Target, a Paenibacillus metallophosphoesterase (possibly one domain of it): MNMNTTEVLSPDSVLVQREGNIASDMDGEKVMLNVKNGKYYNLGEVGGEIWEALASPVSIRQIAGKMQEIFEVPAEVAQQDVIDFVQNLLNEDLVSIVSGP

Starting binder, a nanobody: QVQLVESGGGLVQAGGSLRLSCAASGSEGNWGRRGWYRQAPGKQRELVAAIEMKLTVWYADSVKGRFTISRDNAKNTVYLQMNSLKPGDTAVYYCNLPVELFQVWGPYWGQGTQVTVSS

Here is the predicted structure of the unmutated complex.
């Protein structure tokens, strides 16, 4: 099985925030410091909403549904944007996939 | 350190088109909004278009239907396609990145690119 950033995300993938991030709102956008790597991230407004949804284990499909509601965008747009953004988070080791054994 | 470079401005006749580019460097992990602003002589800088991710876009009423913002993530570049240009579009156009670091650094701006639309 793959480790880390090589996992292929699907609408049924379930993910959750990793610990060790300090987030703050700045002018409507979410800015975050990862304490372990010392790196700053600007998640944006949409990315900030995605990040908040990831505070508890949640599927891509569920996140996309929330984004569709909040931003009034078509379902396929929301799903693709969520997949792309969550992949960025996963590549930076900011979230983890909630998987079985 | 973030650096922004605008290009693509110039002199064009009314009805013409220009495509502006904004290349960014040093912005790894900055996934937020990118925007184009403009400032005409004697006027305040105004937001013209903004994009977040690939498909979430906003346009000022004065440019809707004529301007299109787009983003190439591989090149870390944002574009502004400006069609059906009018003399009132004459301005220095700036791109920005919103905050890179929270309260310590403000929005990053490029040096601007002049767009002049003649009648």

The site spans a target strand (Y40 to G44), a helix start (E45 to G47) and a helical face (V77 to E92). The binder's W31 in CDR1 lies among target Y41, L43, F85 and L89, while CDR2 reaches target V46 and D81, and CDR3 meets target Y40. Numbering is sequential along each chain, not an antibody scheme. All structures and binding effects here are computed, not measured.

## Candidate 1

Q: What verdict would you give G29R with L55I?

A: Favourable; predicted binding goes up. Binder R29 keeps glycine's backbone hydrogen bond to target N42 and adds contacts with K39, Y40 and Y41, despite K39's like charge. Binder L55 touched target V77, whereas I55 nestles against V46, F71, V73 and D81, a mostly nonpolar patch. Either substitution could explain the gain, and both enter the parent sequence, the best design so far.

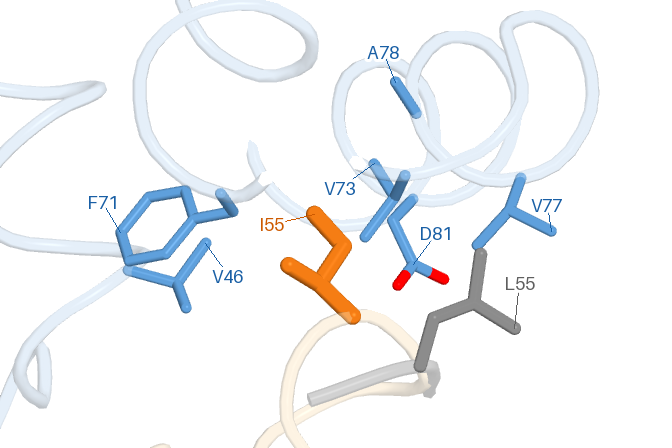
L55I near target V46, F71 and V73, with the old side chain gray, the new orange and the target blue. Throughout, dashed lines are the polar contacts of just the one model drawn; a bond that most other predictions lack is treated as absent in the text.

## Candidate 2

Q: Do R29K and R33H impair binding?

A: Yes, severely, by prediction. No reliable pose emerges. In the parent, binder R29 lies along target K39 to Y41, and R33 makes a backbone hydrogen bond with target E29. The shorter replacements may not reproduce these contacts.

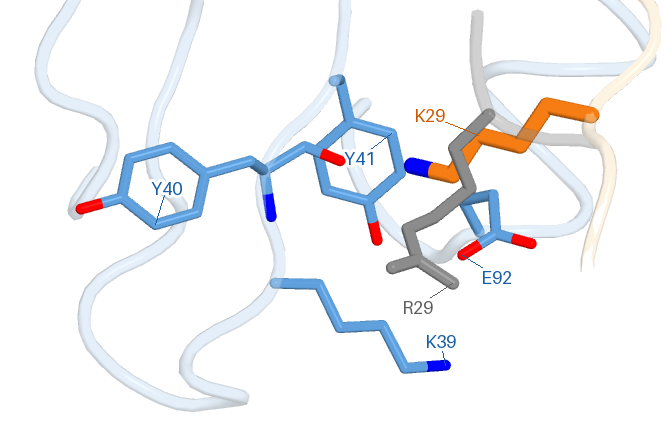
R29K overlaid near target K39, Y40 and Y41.

## Candidate 3

Q: Is the E52I, T56N variant worth synthesizing for tighter binding?

A: No, it probably binds far worse, and the model cannot place it. Binder E52 hydrogen-bonds to the backbone of target E45 and V46, which isoleucine's side chain cannot do. T56N also puts a more polar group beside target F71.

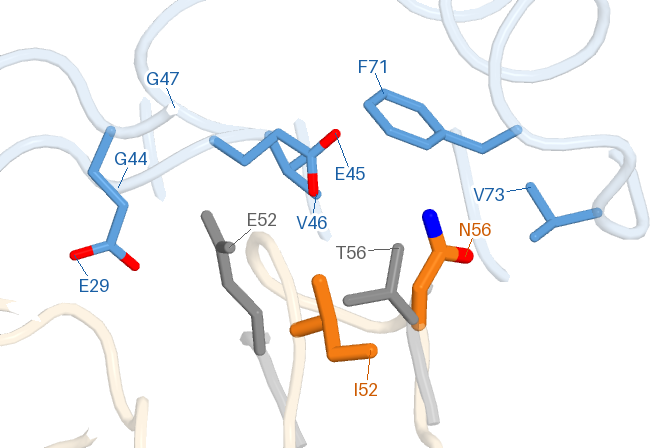
E52I and T56N overlaid near target E45, V46 and F71.

## Candidate 4

Q: Is the nanobody a worse binder after R33Q and L101K?

A: Yes, much worse in the model, with no dependable pose. Binder L101 rests on target M26, V31 and Y40, likely poor company for a charged lysine. R33Q meanwhile removes a positive charge near target E29.

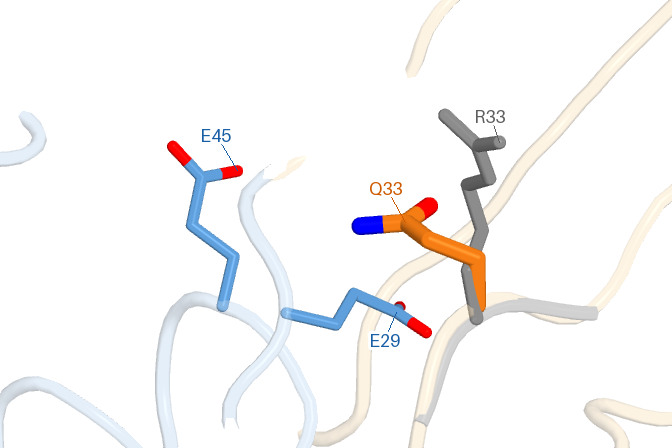
R33Q overlaid near target E29 and E45.

## Candidate 5

Q: How would you judge W31F with E52S?

A: Unfavourable; predicted binding falls sharply and the pose becomes uncertain. Phenylalanine offers less surface than binder W31 to target Y41, L43, F85 and L89, and serine may be too short for E52's hydrogen bonds.

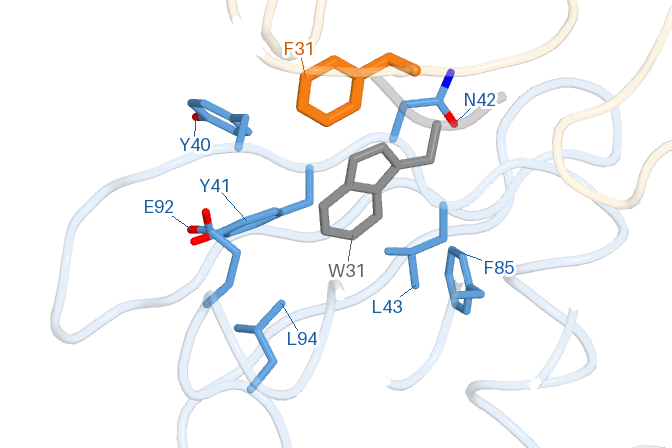
W31F overlaid near target Y41, L43 and F85.

## Candidate 6

Q: Do E52D and V99L weaken binding?

A: Yes, greatly, according to the model, which finds no convincing pose. Aspartate keeps binder E52's charge but has less reach toward the target backbone. Leucine also adds bulk where binder V99 meets target E29.

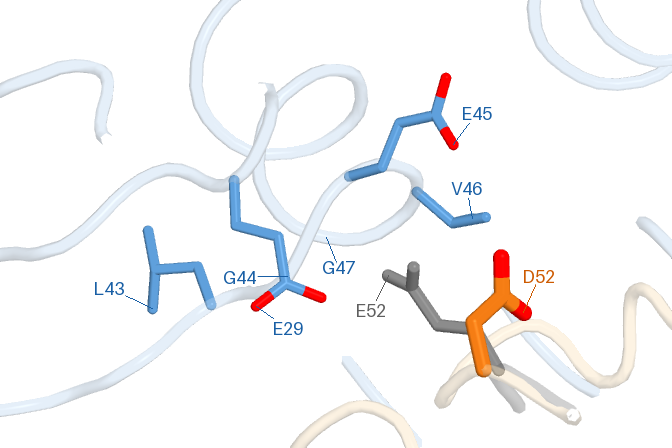
E52D overlaid near target G44, E45 and V46.

## Candidate 7

Q: Is N30H with G32P worth making?

A: No, it is expected to bind far worse, and its placement is unresolved. Histidine may disturb binder N30's hydrogen bond to target N42. Binder G32 only grazes the target, but proline could distort the loop beside W31.

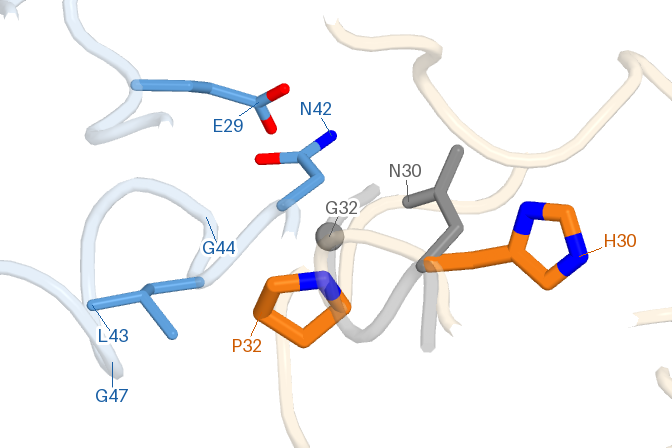
N30H and G32P overlaid near target E29, N42 and G44.

## Candidate 8

Q: Does the E52T, V99S variant bind worse than the parent sequence?

A: Yes, far worse by prediction, without a trustworthy pose. Threonine can hydrogen-bond but may not reach the backbone of target E45 and V46. Serine offers less packing against target E29 than binder V99.

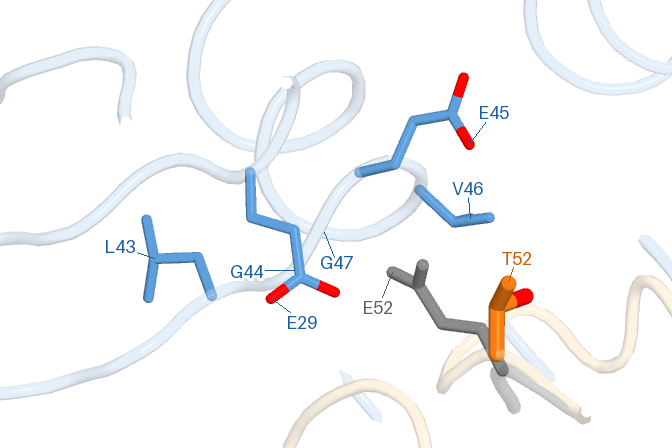
E52T overlaid near target G44, E45 and V46.

## Candidate 9

Q: What is your verdict on W31Y with E52S?

A: Unfavourable; computed binding drops steeply and no pose is convincing. Tyrosine brings a hydroxyl to the largely nonpolar patch around target L43 and F85. As in candidate 5, E52S comes along, so the cost of losing tryptophan is unknown.

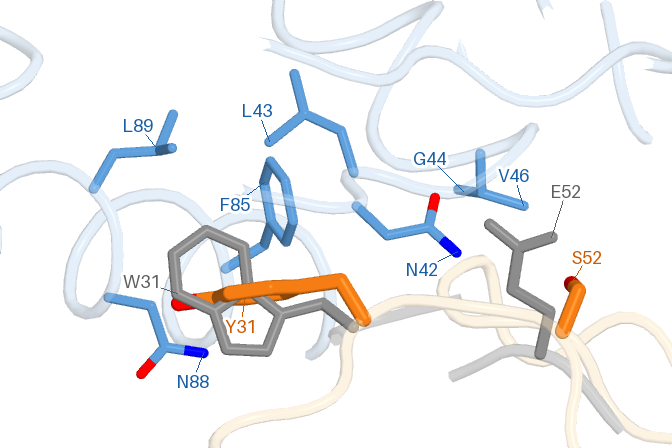
W31Y and E52S overlaid near target L43, V46 and F85.

## Candidate 10

Q: Do I55G and W105I harm binding?

A: Yes, the predicted harm is large, and docking becomes unreliable. Glycine removes the binder side chain lying against target V46, F71 and V73. Isoleucine replaces binder W105's broad ring along target Y40 to N42.

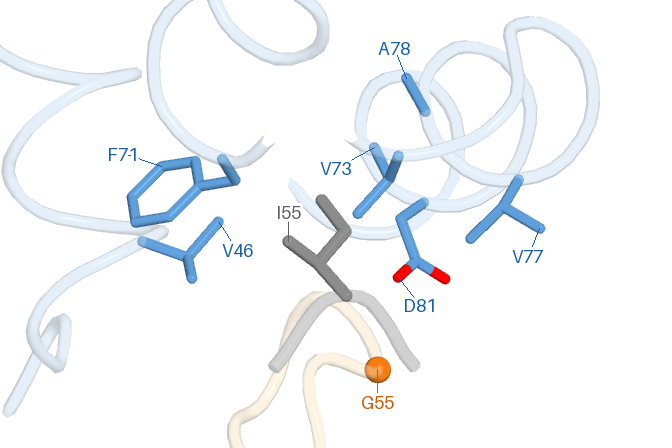
I55G overlaid near target V46, F71 and V73.

## Candidate 11

Q: Would R29K with R33Q repay synthesis?

A: No, it probably binds much worse, with no credible pose. The binder loses the arginines facing target Y41 and E29. Both substitutions have appeared in other pairs, but never alone, so the blame cannot be divided.

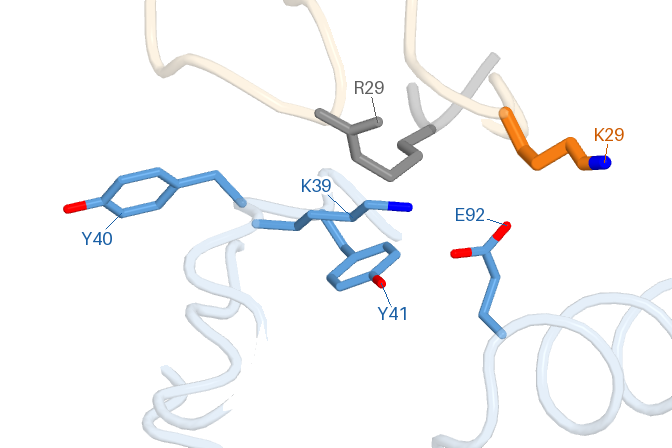
R29K near target K39, Y40 and Y41.

## Candidate 12

Q: Is binding worse after K54R and W105N?

A: No, it is predicted to improve, and both substitutions join the parent sequence. Binder R54 keeps lysine's contacts with target D81, adds a salt bridge to it and touches V77. N105 gives up tryptophan's hold on target Y40 to N42.

The pose also shifts. Binder R29 leaves target K39 and pairs with D84, while R33 pairs with E45. Binder F102 takes over much of the patch W31 occupied, and W31 now meets target D84. Better charge pairing may explain the gain, though neither substitution is tested alone.

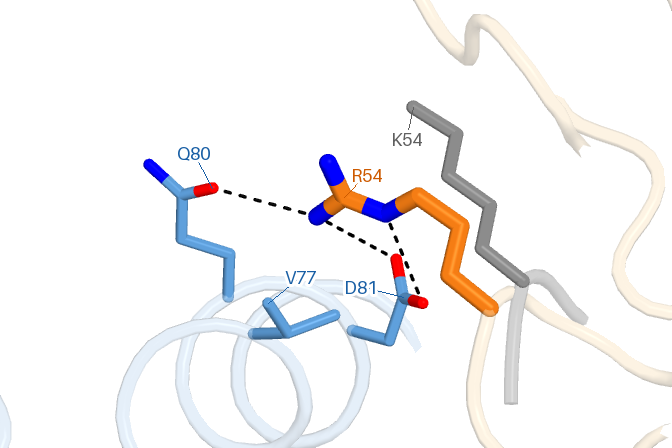
K54R near target V77, Q80 and D81.

## Candidate 13

Q: How do you rate R29L with E52S?

A: Unfavourable; predicted binding goes far down. In a shifted pose, binder L29 touches target Y41 and E92, and the salt bridge to D84 is gone. Binder S52 only brushes target E45 and V46, losing glutamate's hydrogen bonds. Relieving the like charge near E45 apparently does not compensate.

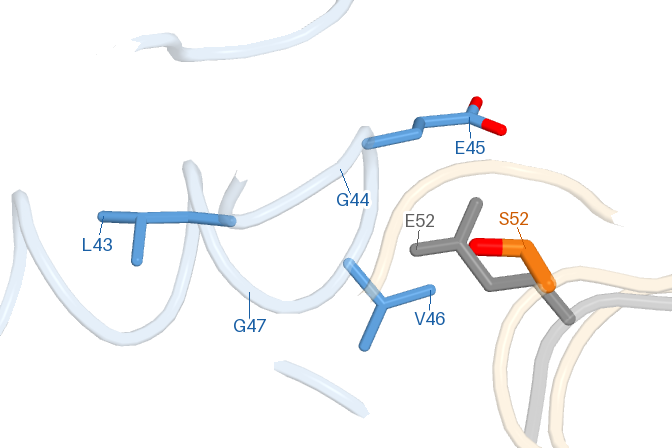
E52S near target G44, E45 and V46.

## Candidate 14

Q: Do R54L and I55L impair binding?

A: Yes, heavily in the model, leaving no reliable pose. Leucine cannot form binder R54's salt bridge with target D81. I55L restores the starting residue, whose different branching may fit target V46, F71 and V73 less well.

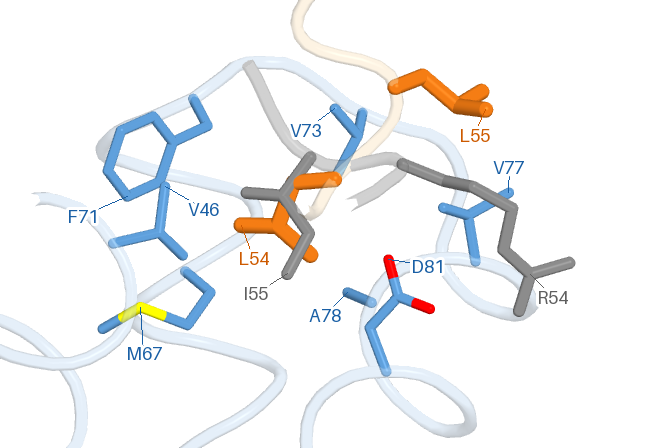
R54L and I55L near target V46, F71, V73 and D81.

## Candidate 15

Q: Is R33L with F102L worth synthesizing?

A: No, expect far weaker binding. Binder L33 loses the salt bridge to target E45. Binder F102 sat among target Y41, L43, F85, N88 and L89, whereas L102 merely grazes Y40. W31 returns to part of that patch, apparently without making up the loss.

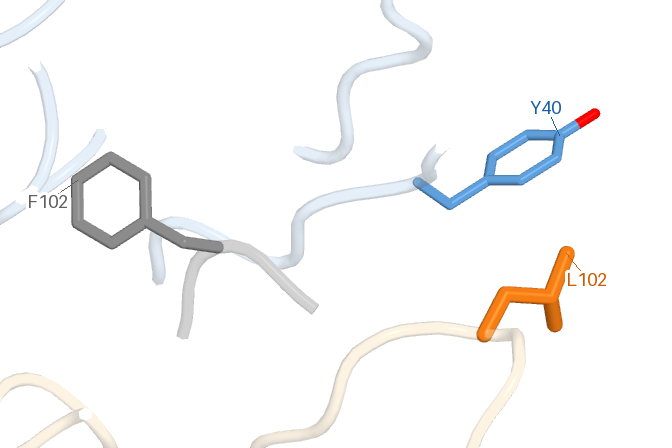
F102L near target Y40.

## Candidate 16

Q: Is the M53I, I55T variant a worse binder than its parent?

A: Yes, by a wide predicted margin, and its pose is unresolved. Branched isoleucine may fit against target V46, D81 and F85 less easily than the binder's flexible M53. Threonine brings a hydroxyl to the greasy surface under binder I55.

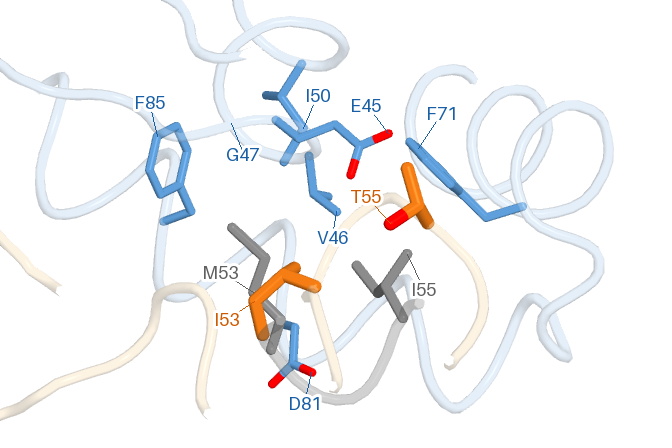
M53I and I55T overlaid near target V46, F71 and F85.

## Candidate 17

Q: What verdict do M53F and I55Y earn?

A: Unfavourable; modelled binding drops sharply. Binder F53 adds contacts with target G47 and I50, but Y55 leaves V46, F71 and V73 for Q80 and D81. The pose shifts, and binder R54 loses packing and a hydrogen bond with D81. The rings may be too bulky together.

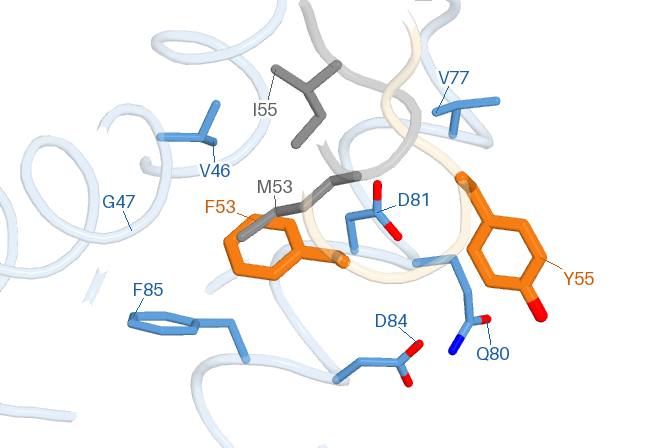
M53F and I55Y near target V46, Q80, D81 and F85.

## The resulting design

The best design is candidate 12, carrying G29R, K54R, L55I and W105N: QVQLVESGGGLVQAGGSLRLSCAASGSERNWGRRGWYRQAPGKQRELVAAIEMRITVWYADSVKGRFTISRDNAKNTVYLQMNSLKPGDTAVYYCNLPVELFQVNGPYWGQGTQVTVSS

It is predicted to bind far better than the start, with moderate confidence in its interface.

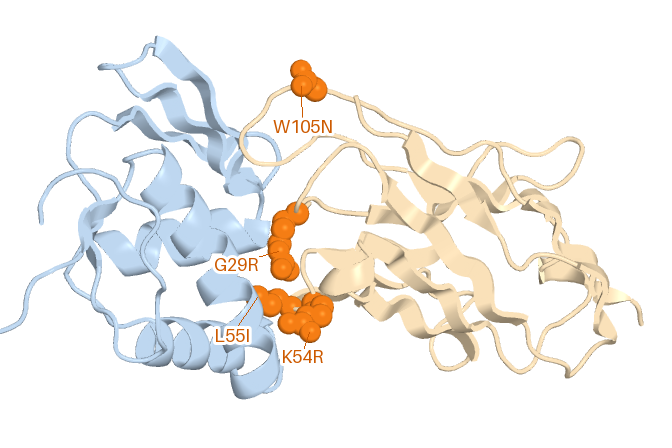
The final complex, with the target pale blue, the binder pale orange and the changed side chains as orange spheres.

## What the target wants

The predictions favour binder arginines at 29, 33 and 54, facing target D84, E45 and D81. They favour glutamate at binder 52, long enough to hydrogen-bond to the backbone of target E45 and V46. Nonpolar packing comes from binder M53 against target V46 and F85, and I55 against V46, F71 and V73. An aromatic ring suits the target's Y41, L43, F85 and L89 patch, finally supplied by binder F102, with W31 and L101 alongside.

The predictions argue against removing those arginines, shortening E52, shrinking the rings at 31 and 102, or putting tiny, polar or bulky residues at 55. Since every candidate changes two positions, each preference remains an inference.